# Exploring a nanobody's interface with glyoxal reductase

Our target was a bacterial glyoxal reductase.

Target sequence: MDEKKRAEIKNALAKHVDKISKACENSLKRLGTDYLDLYLLHWRGRIPLEETIEGMEKLREEGKILRWGVSNFDTADMEELWNTSSGKNCMTNQVLYHLGSRGIDFVLLPWQREHNMPIMAYSPLAQGGSLRSQLLNDPAIDDIADKYNVQPLQIALAWTIRSNKVIAIPKAVQDEHVLANAEAATIEFTEEDLSRIDQVFPNPTRKMPLDII

Starting nanobody, numbered sequentially along its chain: EVQLVESGGGVVQPGGSLRLSCAASGFTISGAPTYWYRQAAGIERELIAAIYDDGSTYYVDSVKGRFTISRDNSENTMYLQMNSLRAEDTGLYYCARPESPFIVLGRPLEDHLSWGQGTLVTVSS

Structure prediction before any mutation:
């Protein structure tokens, strides 16, 4: 690589790292804090991952963020990330995951499990009315909800977090929703329960594209 | 300067149609997700449709089949085609985009968005 190309690459990298730092500093100001616990790249985009990761690592070294992660990365994106020099410092990948969108069970979730990287499940109670309607009208879901003395939507949340490798991101802002979310977290499904749920919301049988919001 | 400008709102009878536009300046509209939100009186803004950088789309169930989000990259403009309008569709319609490609865990998506000024849609007899 000649000296001119090397200088152009170095200049482009410096500009991108500066943008990352500025975005983080704006977030710190809005939140009134000196550091963020977890800072996420919201979507893959077109910028080379190495450049974004270098910016994230600089923020970590400066104490402005404790950890970083990604969001809306499919398995191929995660493999690219894992092959970067600091990609193993990625804490999590935030994706849509619930009974109505369980396509990641086929490849992405097993991949992340093997690499000891938890899934962060976005929209675990699903904003789509079709999932809510299906949950409320299914006799097997009703039976399971009755068994655990909870509501059908709490079965959906409990299913999403049923292993310790998935972290749910609740949107609860009212005491009623907070208590319902806490109750769902205590449920331990039997194998029969999970089998009945799978009959209503089947496992994926092939690789599916991520469902994105 | 990044700007989003909505237009196309108005008064329409139930069953009617409107097409909303969101003209973007200061950024390329296909380079990031862009969203339509709706705010009825006394209610928080709610996401109703999204179009992502790869062209995929999302709709909330209450508008699915009636509304279509799209964009014209040559015009740097996003659209919302609204058909079969109902009284409950009345509200202020906003387009929005991420302020940066980054989010802070534990904060709602809306805290990370830049917003237009909104365009009013009134569905009444």

All structures and binding effects here were computed, not measured.

## 1. Y58->F

We began in the nanobody's CDR2 with Y58->F, which was expected to bind about as well as the starting design. Both rings rested against target I213, and binder L109 picked up a contact with target H42. The hydroxyl apparently mattered little, and Y58 stayed.

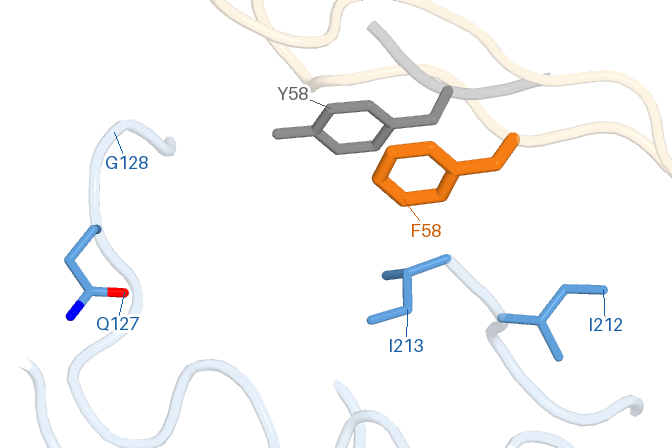
Y58->F near target I212 and I213, with the old side chain gray, the new one orange and target residues blue. Each close-up shows one of several predicted models, with close polar atoms joined by dashes; the text goes by what most predictions agree on, which may be fewer bonds.

## 2. F102->N

Following F102->N in CDR3, the nanobody was predicted to bind more weakly than the starting design. Phenylalanine had nestled among target I20, Y39, L41, T52 and M56, a largely hydrophobic pocket. The mutant could not be placed reliably, but a small polar amide was presumably a poor substitute there.

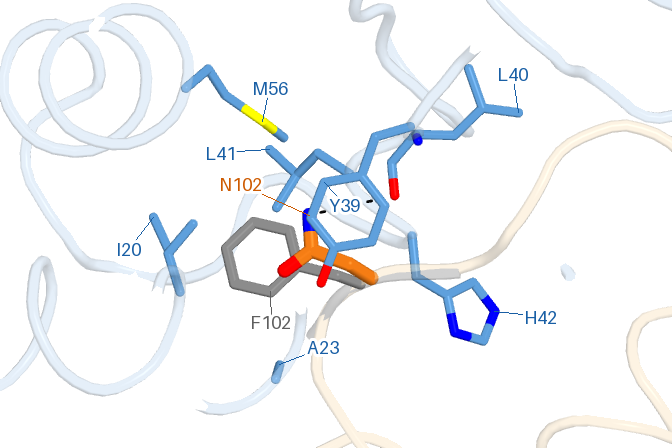
F102->N with target I20, Y39, L41 and M56.

## 3. F102->V

In the F102->V mutant, predicted recognition of the target was poorer than in the starting design. No dependable binding arrangement emerged. Valine preserved the hydrophobic character, so this result suggested that the pocket also needed the size or flat shape of the ring.

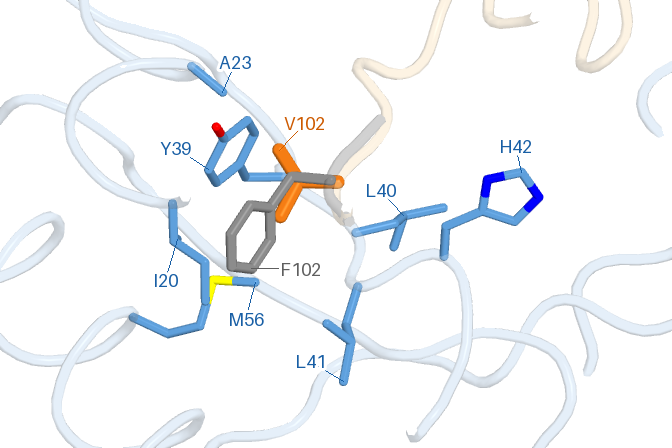
F102->V with target I20, Y39, L41 and M56.

## 4. F102->R

By the model's reckoning, F102->R made a far weaker binder than the starting design. Its position on the target was again uncertain. Arginine offered plenty of length, but burying a charge among nonpolar side chains is costly, which may explain the larger loss.

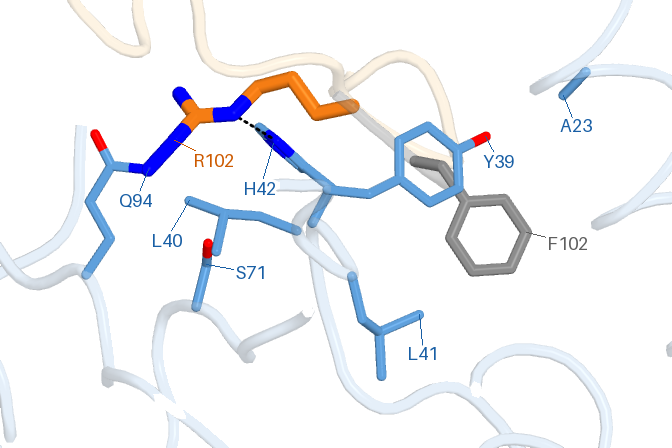
F102->R with target Y39, L41, S71 and Q94.

## 5. P33->G

The predicted effect of P33->G, in CDR1, was weaker binding than at the start. Proline had lain against target W43, whereas the mutant gave no trustworthy complex. Glycine has no ring to offer the tryptophan and also frees the backbone, and either change could have been responsible.

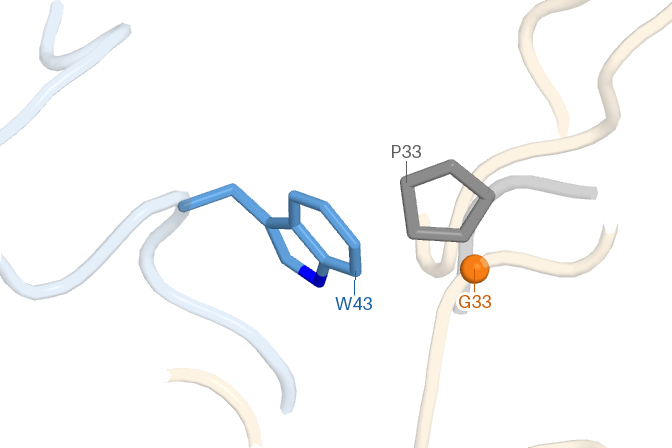
P33->G beside target W43.

## 6. D111->P

After D111->P in CDR3, the nanobody was predicted to bind more loosely than the starting design. The aspartate had only grazed target R30, and the mutant's placement was unresolved, so contacts explained little. Perhaps proline distorted the loop, or the negative charge had been useful near that arginine.

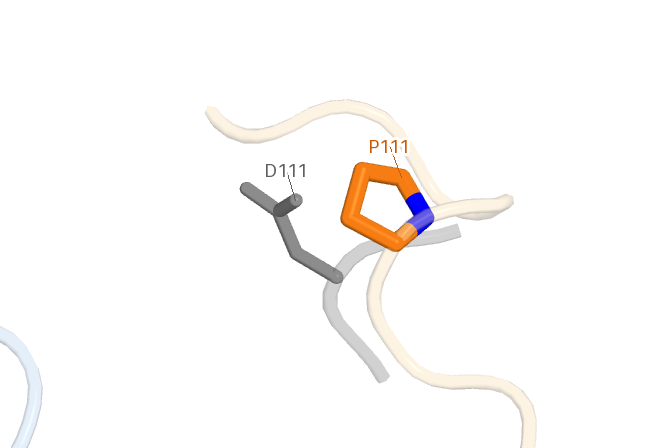
D111->P, with no target residue near enough to be drawn.

## 7. I103->F

The CDR3 mutant I103->F was expected to bind less tightly than the starting design. Isoleucine had leaned on target L40 and H42, while its backbone hydrogen-bonded to the backbone of L40, in a target strand. The mutant had no reliable structure, but the larger ring may have crowded that pairing.

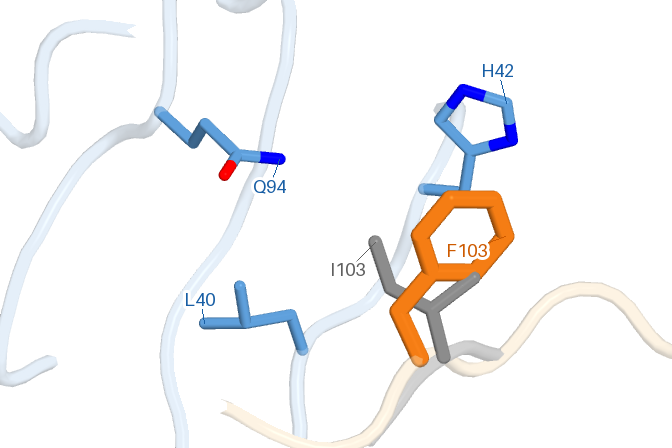
I103->F with target L40, H42 and Q94.

## 8. G31->A

Following G31->A in CDR1, predicted binding was about as strong as before. Glycine had only brushed target W43, and alanine made no lasting contact with the target. An extra methyl group seemed to be tolerated at this edge, and the starting design remained the best so far.

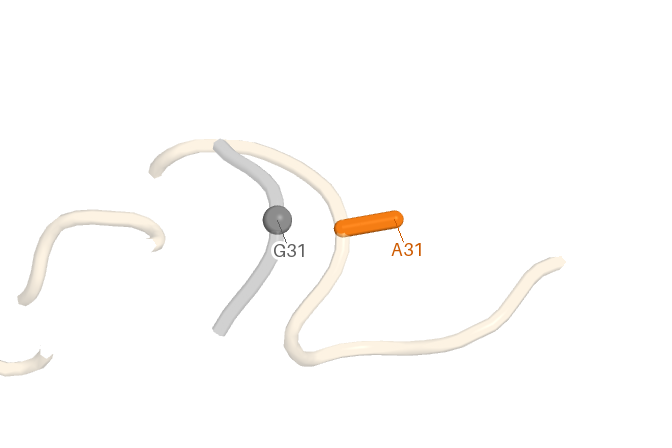
G31->A, with no target residue close enough to appear.

## 9. S100->L

In the CDR3 mutant S100->L, modelled recognition was far poorer than in the starting design. Serine had made only glancing contact with target A23 and W43, and the mutant could not be confidently positioned. Light contact need not mean spare room: the loop may have depended on a small residue here.

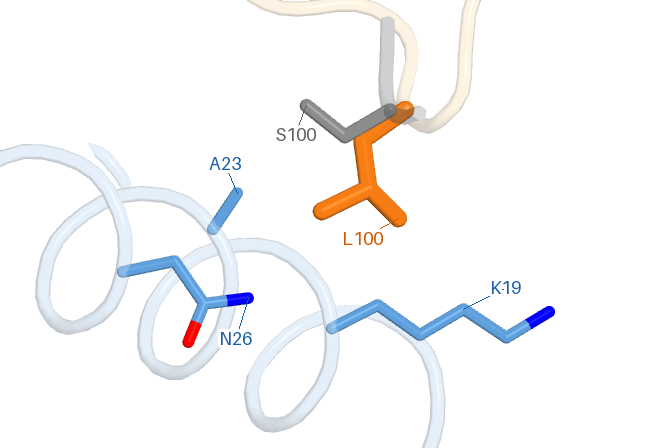
S100->L with target K19, A23 and N26.

## 10. R107->Q

By the model's reckoning, R107->Q in CDR3 made a stronger binder than the starting design. Both side chains lay against target L31, so that contact did not explain the gain. One possibility was that a shorter, neutral side chain sat more comfortably near the positive charge of target R30. This mutant became the best design so far.

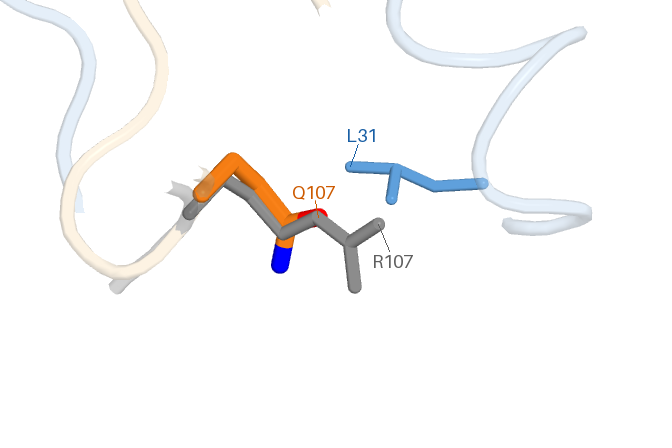
R107->Q beside target L31.

## 11. Q107->W

The computed effect of Q107->W was weaker binding than in the best design so far. Tryptophan kept the contact with target L31 and reached R30 as well, so touching more of the target was no guarantee of improvement. Neutrality alone was apparently insufficient, and glutamine's modest size or polarity may also have mattered. Q107 stayed.

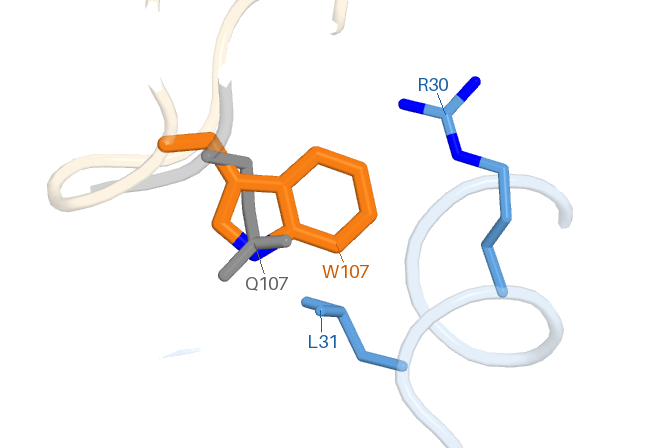
Q107->W with target R30 and L31.

## 12. F102->V

After F102->V, now alongside Q107, the nanobody was predicted to bind far more loosely than the best design so far. Without the ring that had filled the pocket around target I20, Y39 and L41, no convincing complex emerged. The gain at binder position 107 did not appear to make that ring dispensable.

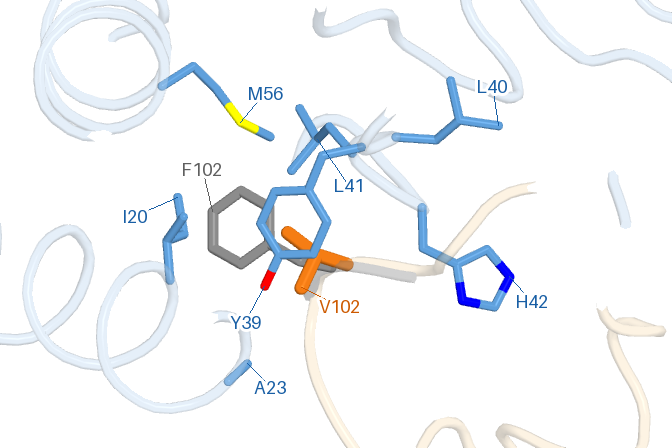
F102->V with target I20, A23, Y39, L41 and M56.

## 13. S56->R

The CDR2 mutant S56->R was expected to bind far more tightly than the best design so far. Serine had made no consistent contact with the target. Arginine reached the loop at the target's C-terminal end, lying against I212 and hydrogen-bonding to the backbone of L210.

That chemistry plausibly suited the site, since arginine has a long, partly nonpolar stem that can cover an isoleucine and a tip that can donate hydrogen bonds to a carbonyl. R56 was carried forward together with Q107.

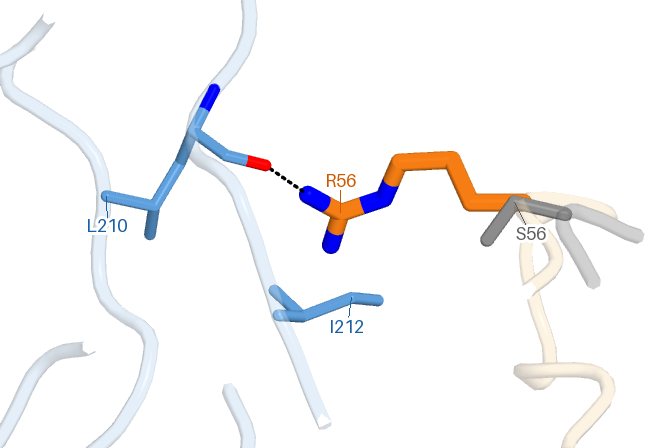
S56->R with target L210 and I212.

## 14. S30->D

Following S30->D in CDR1, the nanobody was predicted to bind about as strongly as the best design so far. A hydrogen bond from the binder's backbone to target R46 gave way to a salt bridge with the same arginine, while binder L105 lost contact with target L40. Charged groups must shed water to pair, so the bridge may have brought little net benefit. S30 stayed.

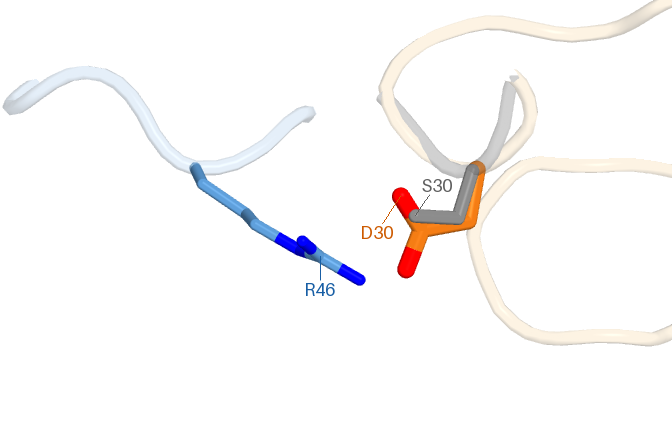
S30->D beside target R46.

## 15. S100->W

In the S100->W mutant, predicted recognition was far poorer than in the best design so far. Where serine had skimmed target A23 and W43, tryptophan pressed against K19, K22 and A23. Farther along CDR3, binder L105 traded target L40 for I169, hinting that the loop had shifted. With leucine and tryptophan both faring badly, excess bulk was a reasonable common explanation.

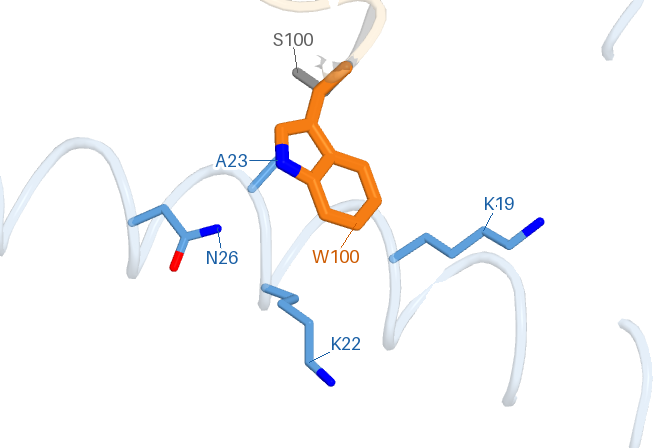
S100->W with target K19, K22, A23 and N26.

## 16. F102->V

By the model's reckoning, F102->V, this time alongside R56 and Q107, made a far weaker binder than the best design so far. Here we had a modelled complex to examine. Valine still touched target I20, Y39 and L41 and added L40, but it no longer reached T52 or M56.

Elsewhere, binder P101 gained target H16, while binder Y58 lost target I213 and binder V104 lost target L31. An underfilled pocket may therefore have unsettled the wider interface.

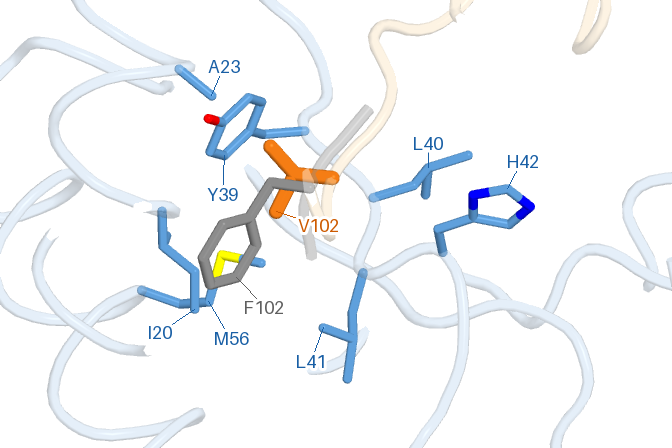
F102->V with target I20, Y39, L40, L41 and M56.

## 17. R56->Y

The predicted effect of R56->Y was weaker binding than in the best design so far. Tyrosine still lay against target I212, but it hydrogen-bonded to that residue's backbone instead of the backbone of L210. Arginine's flexible reach or its charge may have suited this loop better than a rigid ring did, and R56 stayed.

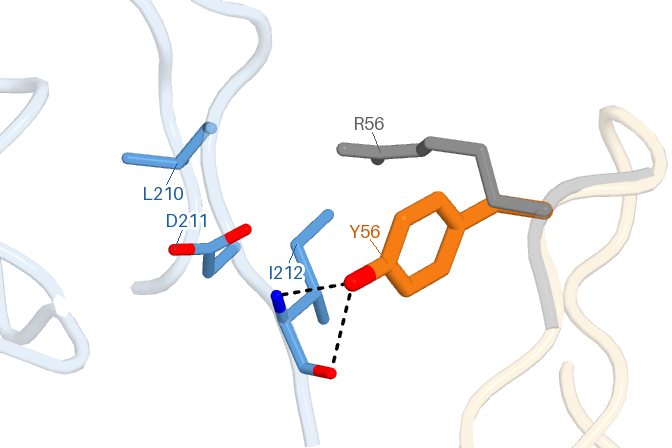
R56->Y with target L210, D211 and I212.

## 18. L105->A

After L105->A in CDR3, the nanobody was expected to bind more tightly than the best design so far. Alanine preserved the backbone-to-backbone hydrogen bond with target L38 and the contacts with L38 and L40, while giving up M120. Binder R56 also lost its hydrogen bond to target L210, a warning against crediting that bond alone for arginine's benefit.

These losses did not explain the gain, although a smaller side chain may have let CDR3 settle against the strand with less strain. The mutation was kept.

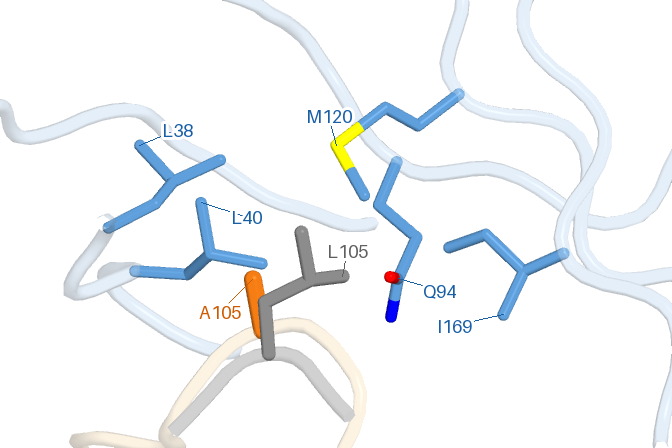
L105->A with target L38, L40, M120 and I169.

## What this target wants from a binder

The best design overall carried S56->R + L105->A + R107->Q and was predicted to bind far more strongly than the starting nanobody, with a confidently modelled interface.

Final sequence: EVQLVESGGGVVQPGGSLRLSCAASGFTISGAPTYWYRQAAGIERELIAAIYDDGRTYYVDSVKGRFTISRDNSENTMYLQMNSLRAEDTGLYYCARPESPFIVAGQPLEDHLSWGQGTLVTVSS

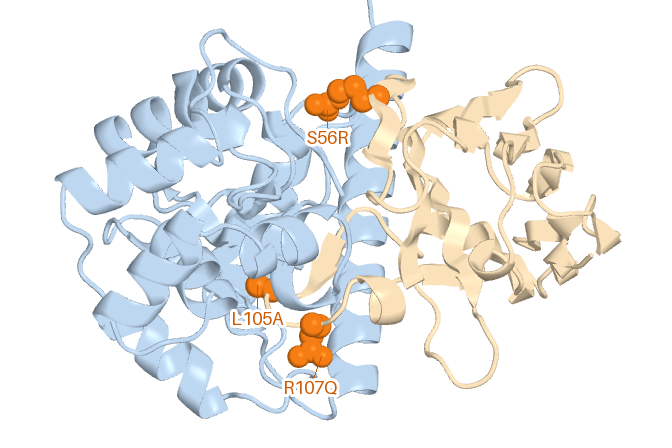
The final complex, with the target pale blue, the binder pale orange and the side chains that differ from the start as orange spheres.

So what did the predictions favor? At the centre was CDR3, where the backbones of P101, I103 and A105 paired with those of target H42, L40 and L38. Position 102 appeared to need a large hydrophobic ring for the pocket reaching to target T52 and M56, and binder V104 covered target L31, L36 and Y39. Around this core, the predictions preferred smaller side chains: serine at 100, isoleucine over phenylalanine at 103, alanine at 105 and neutral glutamine at 107.

Other patches supported that loop. Target W43 was surrounded by binder A32, P33, Y52 and P98, with a hydrogen bond from D53. Target I212 and I213 met binder Y52, R56 and Y58, with arginine favored at 56 and either ring tested acceptable at 58. In the final model, target R30 formed a salt bridge with binder D111 and a hydrogen bond with binder H112.

The predictions argued against a small, polar or charged residue at binder position 102, added bulk at 100, 103 or 107, glycine at 33 and proline at 111. They favored keeping the pocket filled, leaving the paired backbone uncrowded and reaching the target's terminal loop with a long, flexible side chain.